Biochemist: A tryptophan sits on a helix at this site on Inh, a Pseudomonas protease inhibitor.

The target is: MKKIIAALALSSTAAMAAPAPDVITRNLQAWAPLEVTLTNGTLQIITDENRVTDQIYQAVLGTGVCGSLWMNKGSWSGVKEVKVLNRHGRQGYVFEGGEADCVELGQLKGDASSAFILERTRWN

The starting nanobody is: EVQLQASGGGLVQPGGSLRLSCAASGILSDFLVMSWYRQAPGKQREVVATIVSNGDTLYQDSVEGRFTISRDMAKNTVYLQMNSLKPEDTAVYFCNAVPRDDVPLEYWGQGTQVTVSS

A model of the two together, with the target as the first chain:
């Protein structure tokens, strides 16, 4: 009796990494980041800064990430949070939001814009 | 305290050109980002062009190829060269600056009117 055992090759992809959206990556080139990756809904940006200040964080998040939507460069999705980190990938801030929050942020200015960001911010 | 003064608006024909200026009272190297925004009547304000501290530039899709943001570090001035102007470019134009280390988190200039009449 010959038993034919069909070996099903189950390719299990444990990695949730995807390329960061092109529109975001192109928009972020202006900050010359060391790394831009999207993993399981986390958009991680490694800046070439020794320390990410509040101003650097909000500028990279605003004009860098959200600016791709505001400048009508295309749409993106799949971002649950945005990490803006120093050159060592350790110090920085996390914005707990994505595309919809960027759209809302784009309608704010001054103190309201800063408050909106900080209410959704945690330290890394 | 930083003050921003935008100027150079006016009335032009379609296809014409204008150059806007934003004079800053501070040193331009003290800013992370400087941008031009515009707002047409009854519309939301929108970003038009941005220059980052390293000199790199970003443009609104509708103006890319027609508008150029630039700066003159010696004059502490940011420019917006607007070519091939269209009626839909009609708006009040504002300049904005984000400081590297100071508060507040951003400064706004007074607006300058650009009108492109067909």

How should I read its variants?

Structural biologist: Structures and binding outcomes alike are computational estimates, with nothing measured. Numbering is sequential along each chain, and the parent is the best design so far.

Biochemist: Take binder substitutions Met34Leu, Asp56Asn and Leu105Ser. Met34 has no steady contact, Asp56 meets target Ala30, and Leu105 meets target Gln55.

Structural biologist: This is a better predicted binder and becomes the parent. Asn56 and Ser105 hydrogen-bond to the target backbone at Ala30 and Gly110, respectively, while Leu34 stays uninvolved. Those bonds may help, though framework contacts also rearrange.

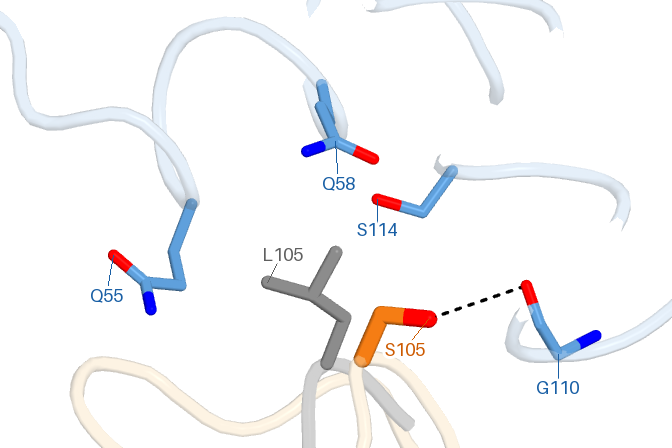
Leu105Ser near target Gln55 and Gly110, with the old side chain gray, the new orange and target residues blue. Throughout, dashed lines are the polar contacts of just the one model drawn; only those that persist from model to model count as bonds in the text.

Biochemist: What about Val52Met, Leu58Arg and Val98Ile? In CDR2, Val52 and Leu58 cover target Ala30 and Trp31, with Leu58 also reaching Asn27 and Met71. Val98 grazes target Ala59.

Structural biologist: The calculation strongly disfavors them. Met52 keeps its contacts and Ile98 rests against Ala59. Arg58 hydrogen-bonds to Asn27 but leaves Trp31 and approaches target Lys73, so charge repulsion may contribute.

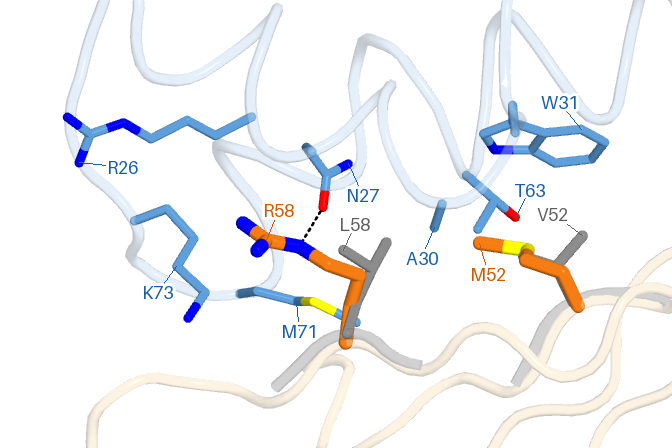
Leu58Arg and Val52Met near target Asn27, Trp31, Met71 and Lys73.

Biochemist: And Val33Ile with Leu58Phe? Val33 lies against target Thr63, and Leu58 spans that same patch.

Structural biologist: Predicted binding is much poorer, and no reliable placement emerges. An aromatic ring may be too bulky at 58, but neither substitution is tested alone.

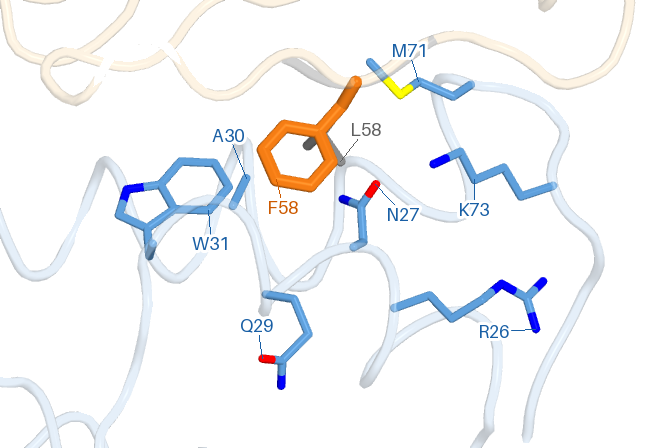
Leu58Phe overlaid on the parent's pose, near target Asn27, Trp31 and Met71.

Biochemist: How do Leu32Val, Tyr59Gly and Val98Leu fare? Leu32 contacts target Gln55 and Ile56, Tyr59 skims target Met71 and Lys73, and Val98 skims Ala59.

Structural biologist: They are disfavored by the calculation. Val32 loses Ile56, perhaps for lack of reach. Gly59's backbone bonds to Lys73 and Leu98 meets target Gln58 and Ala59, apparently without compensating.

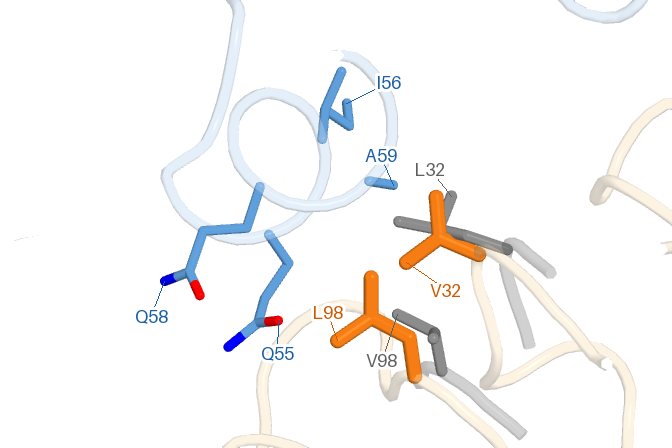
Leu32Val and Val98Leu beside target Gln55, Ile56, Gln58 and Ala59.

Biochemist: Suppose Val98Leu comes with Arg100Thr and Asp102Glu? These CDR3 residues only brush the target: Val98 at Ala59, Arg100 at Thr53 and Gln55, Asp102 at Gln55.

Structural biologist: Predicted binding is essentially unchanged, so the parent stays. Leu98 settles against Ala59, while Thr100 and Glu102 remain peripheral, which may explain the indifference.

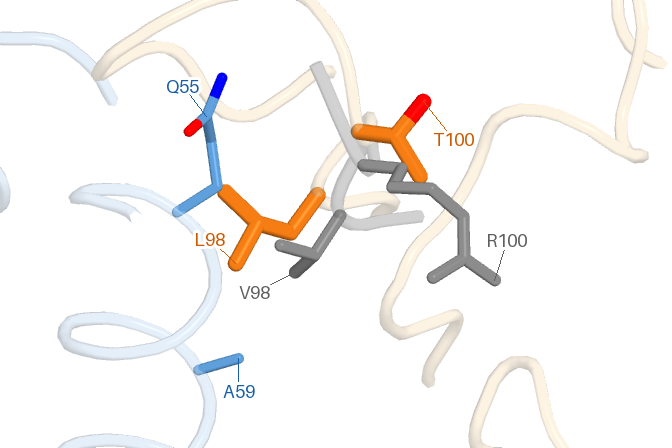
Val98Leu and Arg100Thr near target Gln55 and Ala59.

Biochemist: What about Asp102Asn, Pro104Ser and Ser105Asp? Asp102 grazes target Gln55, Pro104 has no stable partner, and Ser105 bonds to target Gly110.

Structural biologist: The calculation favors this design, making it the parent. Asn102 packs against Gln55 and Ser104 brushes it. Asp105 loses the Gly110 bond and nears the like-charged target Asp111. Closer Gln55 contact, or restored framework bonds to target Trp70 and Met71, may outweigh that, though other framework bonds disappear.

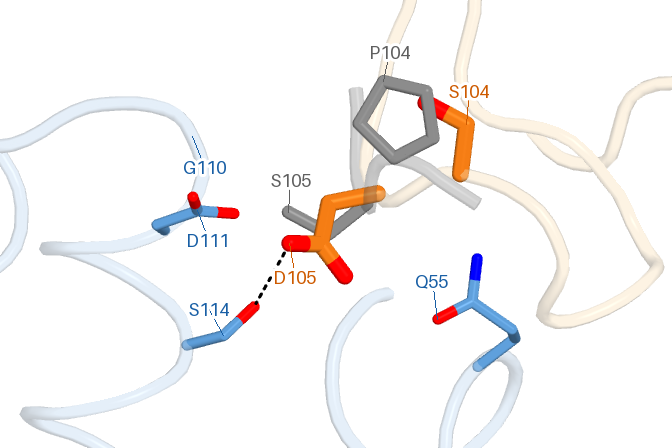
Ser105Asp and Pro104Ser near target Gln55, Gly110 and Asp111.

Biochemist: Consider Thr50Ala, Pro99Lys and Asp101Glu. Thr50 lightly touches target Met71, while the backbones of Pro99 and Asp101 bond to target Gln55.

Structural biologist: That is a far poorer predicted binder. Ala50 makes only glancing contact, and both backbone bonds vanish. Proline and aspartate may hold CDR3 in the shape those bonds need.

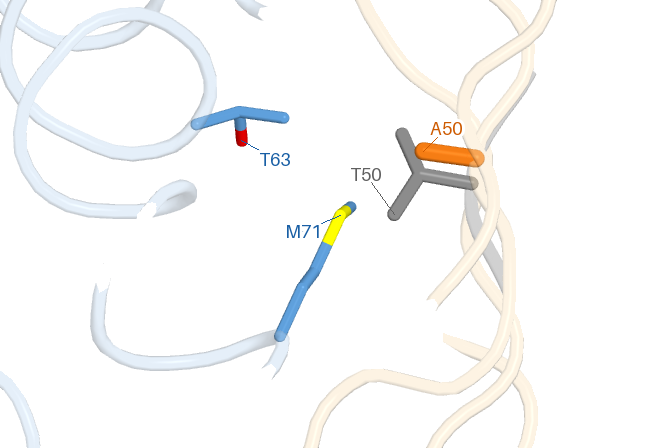
Thr50Ala beside target Thr63 and Met71.

Biochemist: And Leu32Ile, Thr50Leu and Asn54His? On the target, Leu32 meets Gln55 and Ile56, Thr50 grazes Met71, and Asn54 bonds to Ala30's backbone.

Structural biologist: They are heavily disfavored by the calculation. Ile32 shifts toward target Trp31 and Ala59, and Leu50 packs against Thr63 and Met71. However, His54 loses the Ala30 bond, and packing at target Lys109 and Gly110 disappears, suggesting a less complete fit.

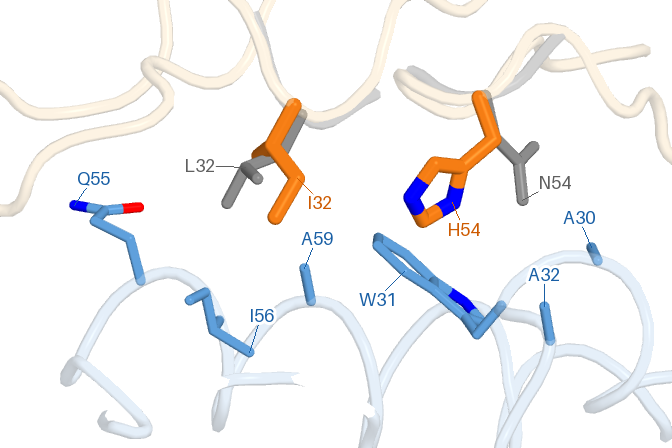
Leu32Ile and Asn54His near target Ala30, Trp31 and Ile56.

Biochemist: What of Asn56Leu, Leu58Tyr and Asn102Asp? Asn56 bonds to target Ala30, Leu58 contacts target Asn27, Ala30 and Met71, and Asn102 meets Gln55.

Structural biologist: Predicted binding falls sharply, without a dependable pose. Leucine's side chain cannot hydrogen-bond, and tyrosine may crowd the patch, though I have no contacts to confirm either cause.

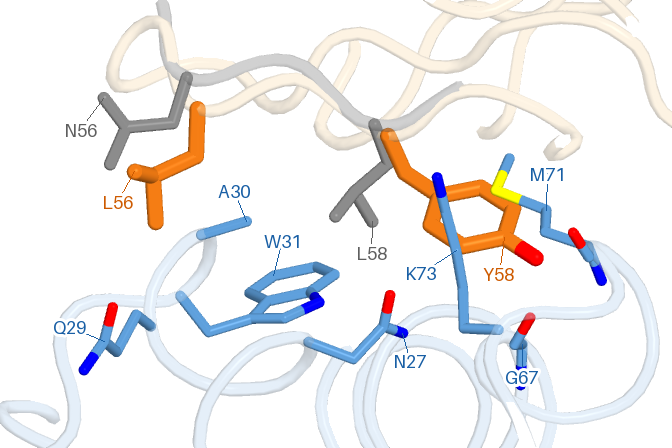
Leu58Tyr and Asn56Leu overlaid on the parent's pose, near target Asn27, Ala30 and Met71.

Biochemist: How about Val33Ile with Val52Thr? Both valines touch target Trp31, and Val33 also meets Thr63.

Structural biologist: The pair makes a much poorer predicted binder. Ile33 keeps its partners, but Thr52 leaves Trp31 and bonds to Ala30, while binder Asn54 loses its bond there. Packing at target Lys109 and Gly110 also goes. A hydroxyl may suit this spot less than a methyl.

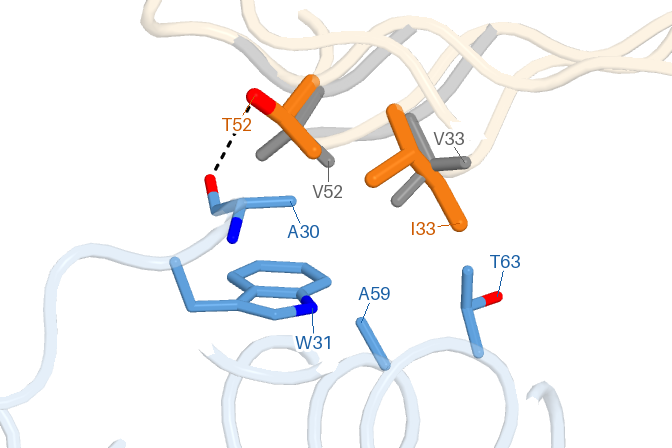
Val33Ile and Val52Thr near target Ala30, Trp31 and Thr63.

Biochemist: And Tyr59Phe with Ser104Ala? Tyr59's backbone bonds to target Lys73, and Ser104 brushes target Gln55.

Structural biologist: This design is favored by the calculation and becomes the parent. Phe59 keeps the backbone bond, and Ala104's backbone gains one to Gln55. That may help, although the substitutions cannot be credited separately.

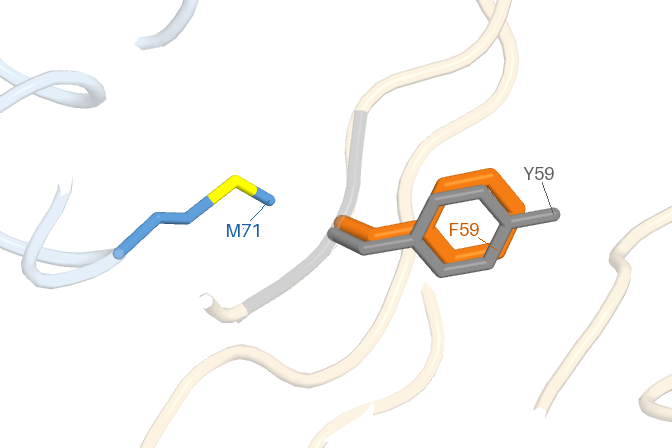
Tyr59Phe beside target Met71.

Biochemist: Take Phe59Pro and Asp105Asn. Phe59 bonds to Lys73, while Asp105 now touches target Gly110 and bonds to target Ser114, near Asp111.

Structural biologist: The calculation strongly disfavors them and finds no convincing placement. Proline lacks a backbone amide hydrogen and may distort the strand; Asn105's share is unclear.

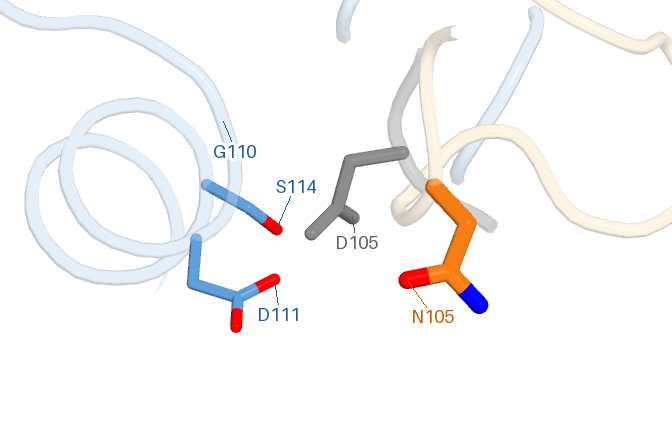
Asp105Asn overlaid on the parent's pose, near target Gly110, Asp111 and Ser114.

Biochemist: What about Leu32Gly, Ser53Gly and Leu58Pro? Leu32 covers target Gln55 and Ile56, Ser53 has no lasting contact, and Leu58 covers target Asn27, Ala30 and Met71.

Structural biologist: Predicted binding is far poorer, and the pose is uncertain. Removing both leucines probably strips away packing, while glycines may loosen the loops.

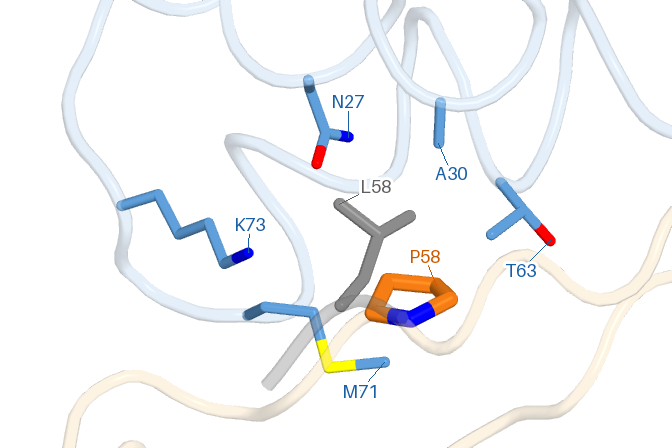
Leu58Pro near target Asn27, Ala30 and Met71.

Biochemist: And Leu58Ile with Arg100Ile? Leu58 occupies that same patch, and Arg100 skims target Gln55.

Structural biologist: These are strongly disfavored too, with no trustworthy modelled pose. Isoleucine branches nearer the backbone and may fit badly at 58, though Ile100 could also be responsible.

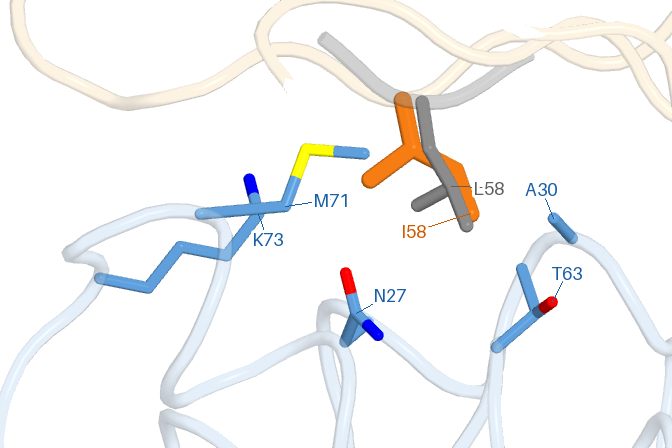
Leu58Ile near target Asn27, Ala30 and Met71.

Biochemist: Consider Val52Ala, Asn56Asp and Glu106Val. Val52 touches target Trp31, while Asn56 and Glu106 bond to the target backbone at Ala30 and Gly110.

Structural biologist: This is a far poorer predicted binder that cannot be placed reliably. Alanine may fall short of Trp31, and the other substitutions probably sacrifice those bonds.

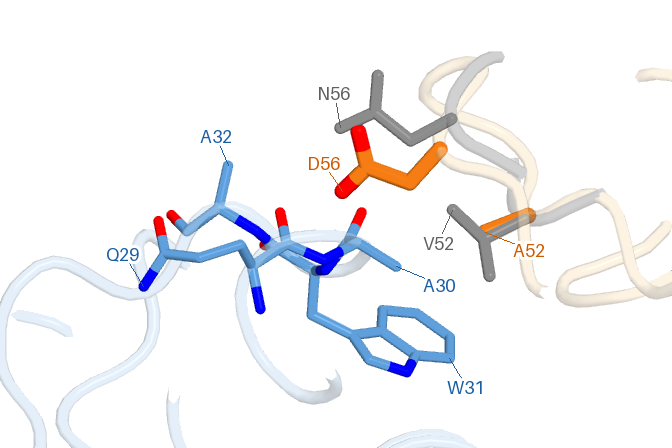
Asn56Asp and Val52Ala overlaid on the parent's pose, near target Ala30 and Trp31.

Biochemist: What of Thr50Trp, Leu58Tyr and Asp105Gly? On the target, Thr50 grazes Thr63 and Met71, Leu58 meets Asn27, Ala30 and Met71, and Asp105 contacts Gly110 and Ser114.

Structural biologist: The calculation disfavors them by a wide margin, leaving the pose unresolved. Two large rings may overcrowd the Met71 area, and glycine cannot keep the side-chain bond to Ser114.

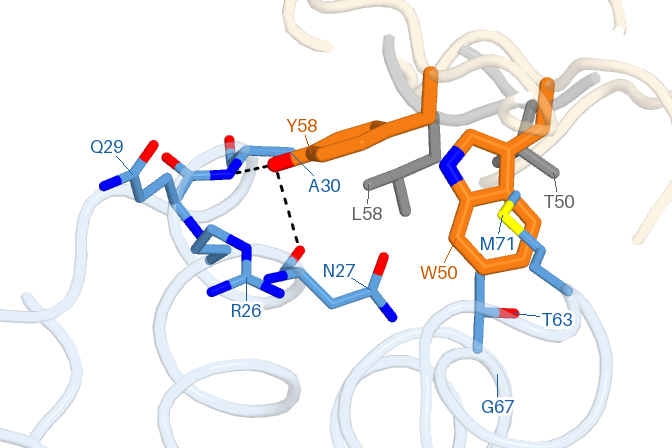
Leu58Tyr and Thr50Trp near target Asn27, Thr63 and Met71.

Biochemist: Which design is best overall?

Structural biologist: The one carrying Met34Leu, Asp56Asn, Tyr59Phe, Asp102Asn, Pro104Ala and Leu105Asp. It is a far better predicted binder than the start, with a confidently modelled interface.

Its sequence is: EVQLQASGGGLVQPGGSLRLSCAASGILSDFLVLSWYRQAPGKQREVVATIVSNGNTLFQDSVEGRFTISRDMAKNTVYLQMNSLKPEDTAVYFCNAVPRDNVADEYWGQGTQVTVSS

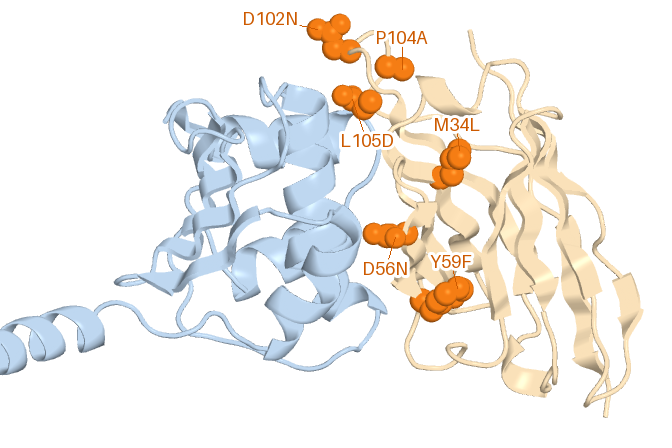
The final complex, with the target pale blue, the binder pale orange and side chains differing from the start as orange spheres.

Biochemist: So what does this target want from a binder?

Structural biologist: The predictions favor moderately sized nonpolar side chains against its helices: binder Leu32 on Gln55 and Ile56, Val33 and Val52 on Trp31, Val47 on Trp70 and Met71, and Leu58 on Asn27, Ala30 and Met71.

Around these, they favor hydrogen bonds: binder Asn54 and Asn56 to Ala30, the CDR3 backbone at 99, 101 and 104 to Gln55, Asp105 to Ser114, and Glu106 to Gly110. Binder residues 59 to 61 bond along target Trp70 to Lys73, where binder Glu64 adds a salt bridge.

They argue against replacing Leu58, shortening Leu32, adding bulk at 50, changing Val52, or disturbing those bonds. Since substitutions come in groups, each of these preferences remains an inference.